Researcher: Start with the two chains, before any substitution.
Target, a LOG family protein from the TACK group: MPGFSLWVVSVLHIGVAAHSSGSDAERAWRFVSALPGGVRVLLGGYWGVMRDVAEAARRRGLTVVFFLPVDPPAEVPDDELFVRVDTGLDLRGRSVALVRSSDALAVLGGEVGTVVEAFLAYSYGKPVAVLRGTGLSSDALERAFPRGFDGRGSAPVVYVDTPEELAARVVELAASRRGRR
Starting binder, a nanobody: EVQLLESGGGLVQPGGSLRLSCAASGRISGNYVMGWFRQAPGKGREFVATILWSAPFAYYGDSVKGRFTISRDNSKNTAYLQMNSLRAEDTAVYYCAAKDVLGGSPGDPGAYAYWGQGTQVTVSS
Residues are counted straight along each chain, not in an antibody scheme. How does the starting design sit?

Modeller: Its placement is too uncertain to read any contact from. The poses and rankings discussed here are all calculated, and no experiment has tested them. What can be described is the site examined: a helical stretch of the target from E164 to R178, rich in both acidic and basic residues, beside loops carrying apolar L12, L35 and P36.

Researcher: The first mutant carries V33I in CDR1 with G103N and G104K in CDR3. One apolar residue grows slightly, and two glycines gain polar side chains, one of them charged. What happens?

Modeller: Predicted affinity is lower, so the starting design remains the baseline. Neither version has a pose firm enough to show what these three residues touch, so the contacts offer no explanation.

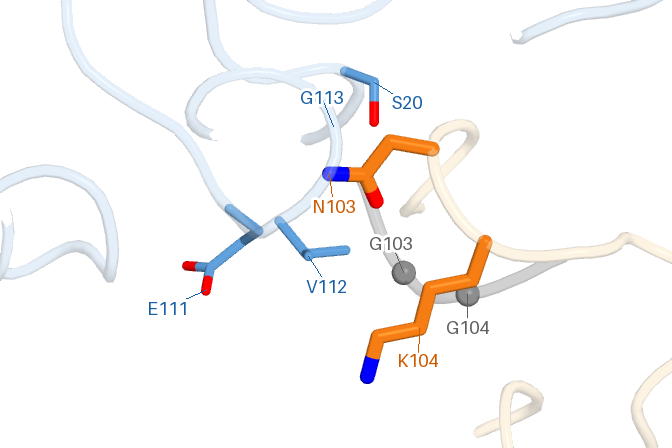
G103N and G104K, with the old binder laid onto the new pose, near target residues S20, E111, V112 and G113; old side chains are gray, new ones orange and the target's blue. Each close-up shows one of several predicted models, with close polar atoms joined by dashes; only those that persist from model to model count as bonds in the text.

Researcher: On the same baseline, F57Y in CDR2 adds a hydroxyl to an aromatic ring, and K99R in CDR3 exchanges one positive charge for another.

Modeller: Predicted affinity is much higher, and this mutant becomes the baseline. The pose is now readable. The binder's Y57 lies against the target's L12, P36, V171 and A175, while R99 forms a salt bridge with E172 despite sitting close to the like-charged R169. An aromatic ring plausibly suits that apolar patch, but the two substitutions arrive together, so neither can claim the gain.

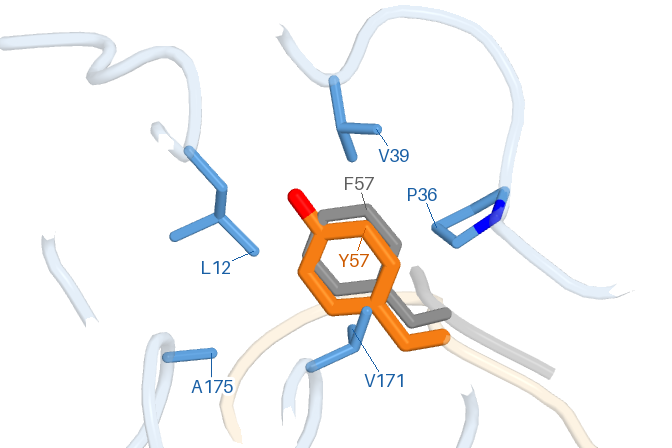
F57Y beside target residues L12, P36, V39, V171 and A175.

Researcher: With Y57 and R99 in place, the next mutant has V33Q in CDR1, and G104Q and P106K in CDR3. All three new side chains are polar.

Modeller: Much lower predicted affinity; the baseline stands. There, V33 makes slight contact with E172, G104 grazes R169, and P106 rests against E165 and R169. The mutant has no pose reliable enough to show replacements for these. One possible factor is that K106 brings positive charge towards R169, though E165 is also near.

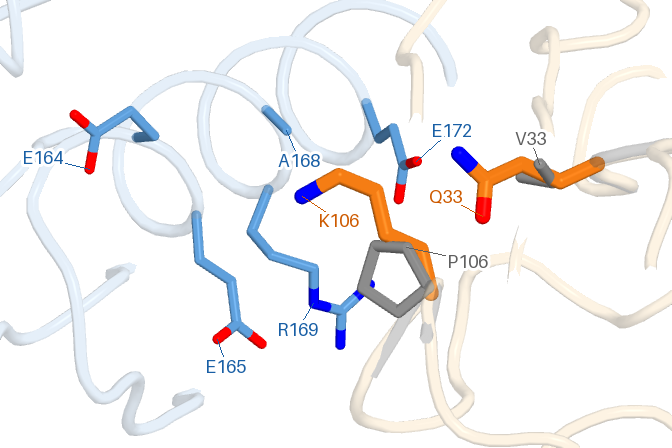
V33Q and P106K, laid onto the earlier design's pose, near target residues E164, E165, A168, R169 and E172.

Researcher: Now S29D in CDR1 and A55I in CDR2: a new negative charge and a larger apolar side chain.

Modeller: The predicted affinity is much lower, and the baseline is kept. The pose shifts. I55 lightly touches L12 and V171, where A55 has no steady contact, and D29 makes none, just like S29. Y57 gives up L12 and A175 but gains A168 and a hydrogen bond to the backbone of A34; the binder's L52 now packs against E172. These exchanges don't explain so large a drop.

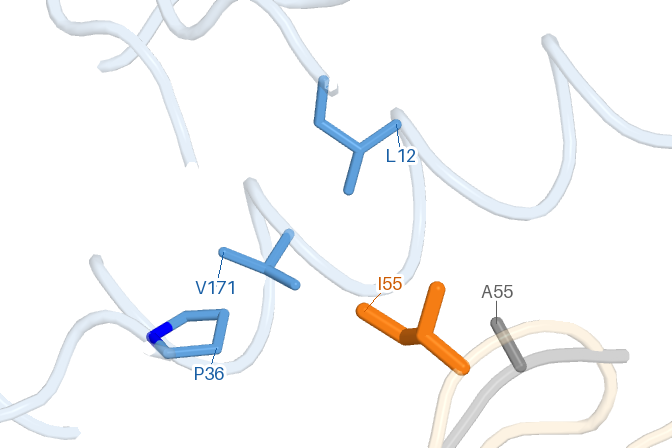
A55I beside target residues L12, P36 and V171.

Researcher: Back to the baseline with Y57 and R99. This mutant combines G30S in CDR1, Y59F in CDR2 and G104F in CDR3.

Modeller: Predicted affinity is again much lower, leaving the baseline unchanged. Y59 normally packs against E164 and A168, and G104 skims R169; G30 has no steady contact. No dependable placement shows what the new residues do. Losing the hydroxyl of Y59 may make that side chain less at home beside charged E164, but the other two substitutions could matter as much.

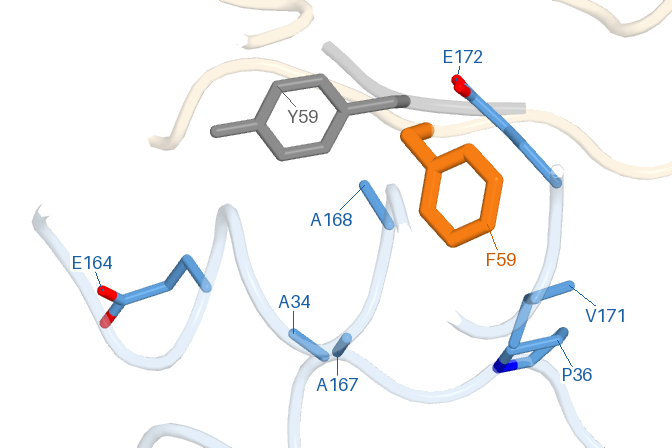
Y59F near target residues A34, P36, E164, A167, A168, V171 and E172.

Researcher: Y59 changes again, this time as Y59I, paired with S105K in CDR3.

Modeller: This mutant also has much lower predicted affinity, so the baseline holds. The ring of Y59 on E164 and A168 is replaced by a smaller, wholly apolar side chain, and S105, which hydrogen-bonds to E165, becomes lysine. Positive charge should in principle suit E165, so charge alone does not account for the fall, and the mutant's pose is too uncertain to settle it.

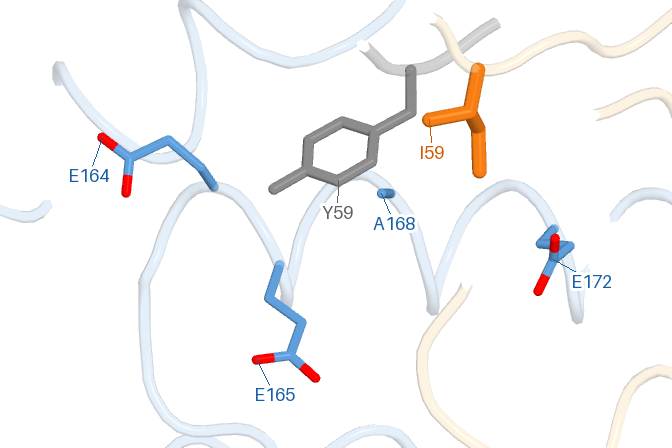
Y59I near target residues E164, E165, A168 and E172.

Researcher: Next, Y57L in CDR2 with G104W in CDR3. One aromatic ring goes and another appears elsewhere.

Modeller: Predicted affinity drops a great deal, and the baseline stays. Y57 covers L12, P36, V171 and A175, while G104 only brushes R169. Leucine is apolar too, so the loss may reflect the missing aromatic ring, or the bulk of W104; without a trustworthy pose the two can't be separated.

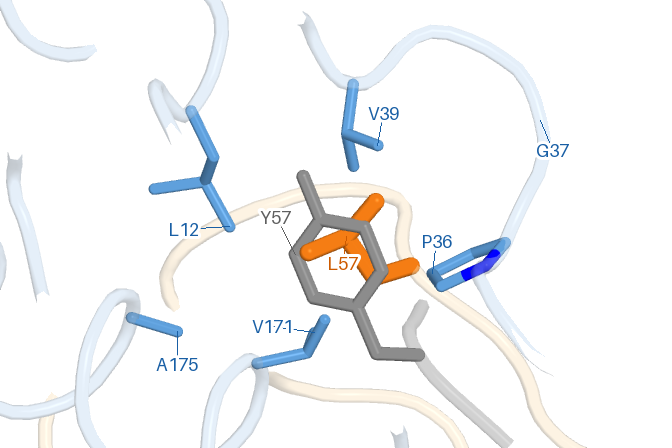
Y57L near target residues L12, P36, G37, V39, V171 and A175.

Researcher: Another mutant at that position: Y57F, with S54N in CDR2 and S105I in CDR3.

Modeller: Much lower predicted affinity, and no new baseline. In the baseline S54 touches A175 lightly, Y57 packs on its apolar patch, and S105 hydrogen-bonds to E165. The mutant's own contacts can't be read with confidence. Isoleucine's side chain cannot form a hydrogen bond, which may contribute, but the share owed to each substitution is unknown.

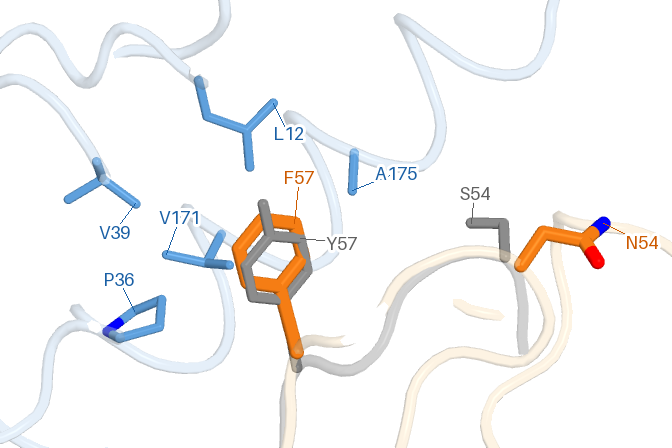
S54N and Y57F near target residues L12, P36, V39, V171 and A175.

Researcher: S29D and A55I return, now joined by G30D, so CDR1 carries two neighbouring acidic residues.

Modeller: Predicted affinity is higher, and this becomes the baseline. D30 lightly touches S176 and R177, I55 touches L12 and V171, and D29 still has no steady contact. N31 gains a hydrogen bond to S176, while V33 and L52 pack on E172. Y57 no longer covers L12 or A175. Since S29D and A55I without G30D fare much worse, G30D makes the difference in this setting, perhaps because its negative charge suits R177.

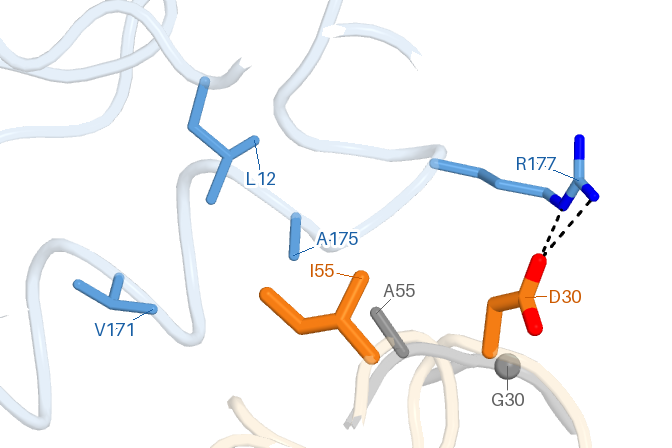
G30D and A55I beside target residues L12, V171, A175 and R177.

Researcher: From this baseline, with D29, D30, I55, Y57 and R99, take Y57W in CDR2 and G104L in CDR3.

Modeller: The mutant's predicted affinity is much lower; the baseline stands. Y57 now hydrogen-bonds to the backbone of A34 and packs on P36, A168 and V171, with G104 just reaching R169. Tryptophan keeps the aromatic character but is bulkier, so size may be the problem. The pose is too unsure to confirm it, and G104L is a confounder.

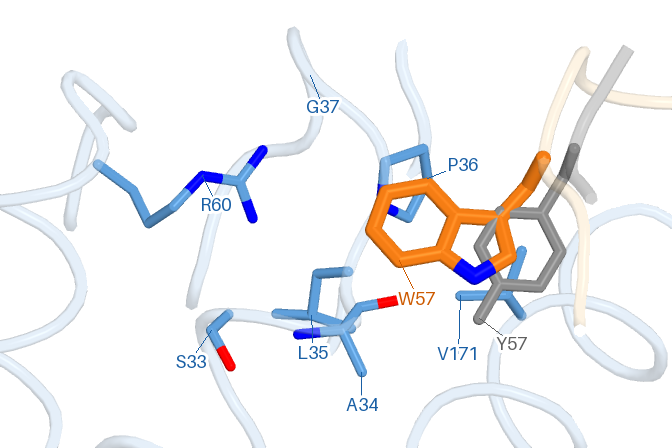
Y57W, laid onto the earlier design's pose, near target residues S33, A34, L35, P36, G37, R60 and V171.

Researcher: What about D30P in CDR1 with I55T in CDR2?

Modeller: Predicted affinity is far lower, with the baseline retained. D30's light contact with S176 and R177 and I55's with L12 and V171 have no readable counterpart in the mutant. Proline removes the negative charge near R177, a likely part of the loss, but threonine is also less apolar than isoleucine.

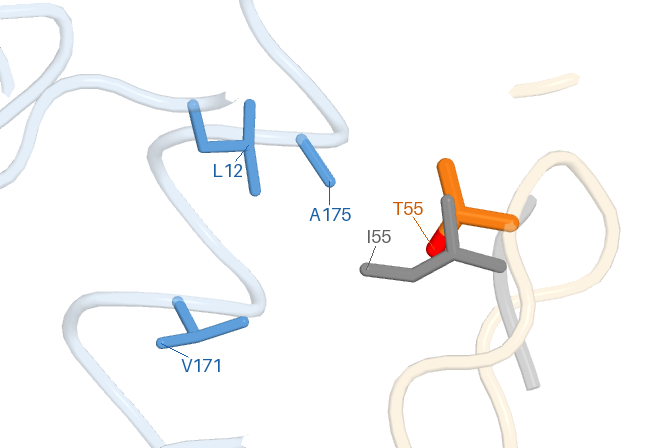
I55T near target residues L12, V171 and A175.

Researcher: Y57N in CDR2 and V101P in CDR3?

Modeller: A large drop in predicted affinity, and the baseline remains. Besides Y57's contacts, V101 matters here: its backbone hydrogen-bonds to R169, and it packs on E172, L173 and S176. Asparagine has no ring to cover P36 and V171, which is one plausible reason. Proline also alters the backbone at 101, and with no firm pose the two effects stay entangled.

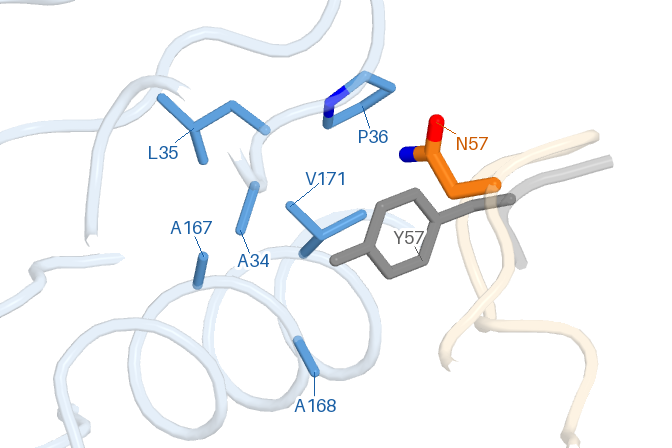
Y57N, laid onto the earlier design's pose, near target residues A34, L35, P36, A167, A168 and V171.

Researcher: V33S in CDR1 with S54M in CDR2 swaps apolar for polar at one position and the reverse at the other.

Modeller: Predicted affinity is much lower, so the baseline is kept. This pose can be read. M54 packs on A175, more than S54's light touch, but S33 loses V33's packing on E172. N31's hydrogen bond to S176 and P106's packing on R169 disappear too. The gain at 54 apparently doesn't make up for those losses.

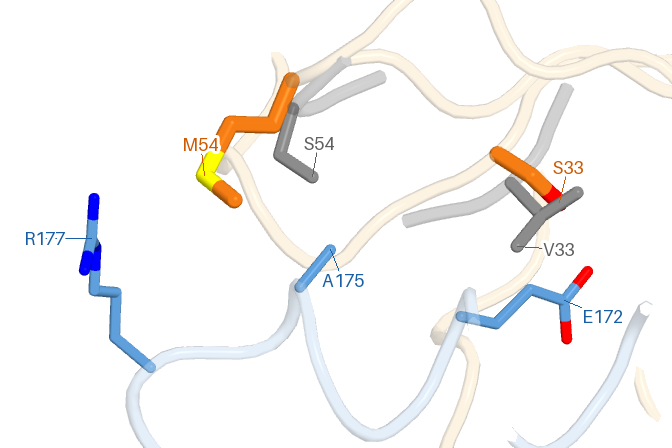
V33S and S54M beside target residues E172, A175 and R177.

Researcher: Then I55Y with Y57F, both in CDR2, which in effect moves the hydroxyl-bearing ring two positions along.

Modeller: Predicted affinity is essentially unchanged, so the baseline stays as it is. Y55 packs on L12, P36, V171 and A175, well beyond I55's light touch. F57 still packs on P36, A168 and V171 but loses the hydrogen bond to A34's backbone, having no hydroxyl. The added aromatic packing may offset that loss.

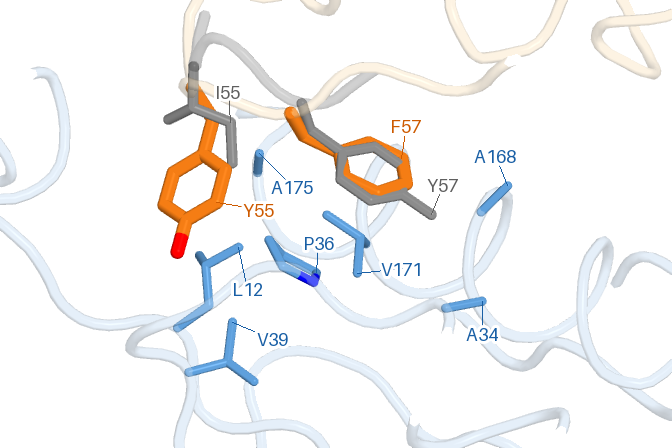
I55Y and Y57F beside target residues L12, A34, P36, V39, A168, V171 and A175.

Researcher: Y57S in CDR2, with G104A and S105I in CDR3?

Modeller: Much lower predicted affinity; the baseline holds. Serine keeps a hydroxyl but is far too small to replace Y57's ring over P36, A168 and V171, a probable contributor. S105's hydrogen bond to E165 is also at stake, and no confident placement shows which change counts most.

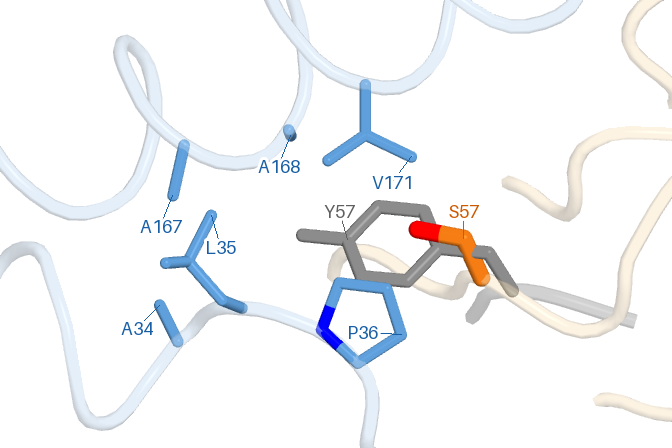
Y57S near target residues A34, L35, P36, A167, A168 and V171.

Researcher: And Y57H with Y59F in CDR2, plus G104S in CDR3?

Modeller: Predicted affinity falls sharply, and the baseline is not replaced. Two tyrosines change at once: Y57, with its A34 hydrogen bond and apolar packing, and Y59, which packs on E164, E165 and A168. Histidine's smaller, more polar ring may suit the apolar patch less well, but the uncertain pose leaves the blame shared.

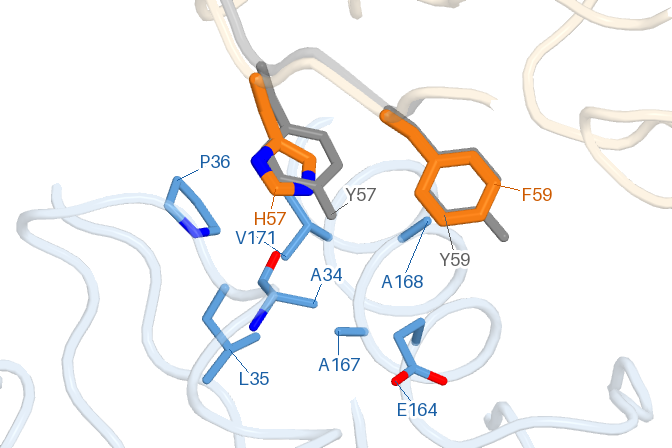
Y57H and Y59F near target residues A34, L35, P36, E164, A167, A168 and V171.

Researcher: Which design finishes on top?

Modeller: The one carrying S29D, G30D, A55I, F57Y and K99R. Its predicted affinity is much higher than the starting design's, and its modelled interface is held with moderate confidence.
Final binder: EVQLLESGGGLVQPGGSLRLSCAASGRIDDNYVMGWFRQAPGKGREFVATILWSIPYAYYGDSVKGRFTISRDNSKNTAYLQMNSLRAEDTAVYYCAARDVLGGSPGDPGAYAYWGQGTQVTVSS

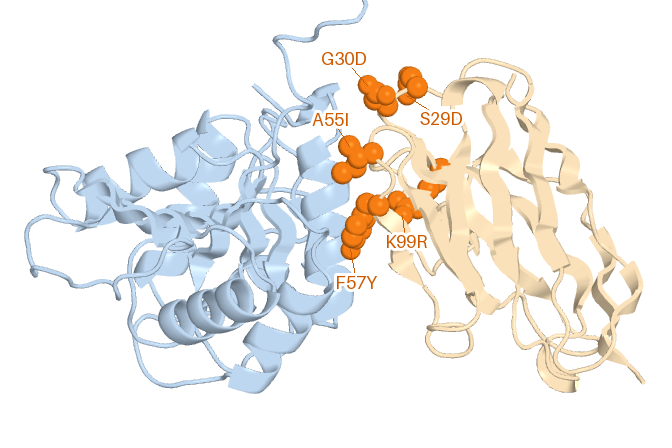
The whole final complex, with the target pale blue, the binder pale orange and the side chains that differ from the start shown as orange spheres.

Researcher: So what does this target want from a binder?

Modeller: The predictions favor an aromatic side chain at 57, over P36, A168 and V171, ideally tyrosine, which also reaches A34's backbone. Leucine, tryptophan, asparagine, serine and histidine all accompany large losses, though always beside other substitutions. Phenylalanine holds up only alongside Y55.

At 55, an apolar or aromatic side chain suits L12 and V171; threonine appears only in a losing pair. At 59, tyrosine looks worth keeping beside E164, E165 and A168, since both phenylalanine and isoleucine appear only in losing mutants.

Charge should be matched to the target's helix. R99 pairs with E172, and an acidic residue at 30 sits near R177; G30D has the clearest individual support. D29 shows no steady contact, so its value is open.

Around these, the predictions favor small apolar V33 against E172, V101 with its backbone bond to R169, S105 bonded to E165, and P106 on R169. Avoid polar residues at 33, proline at 101, and lysine or isoleucine at 105. Leave G104 alone: every replacement there coincides with a loss, though never by itself. These are leads for testing, not proof of binding.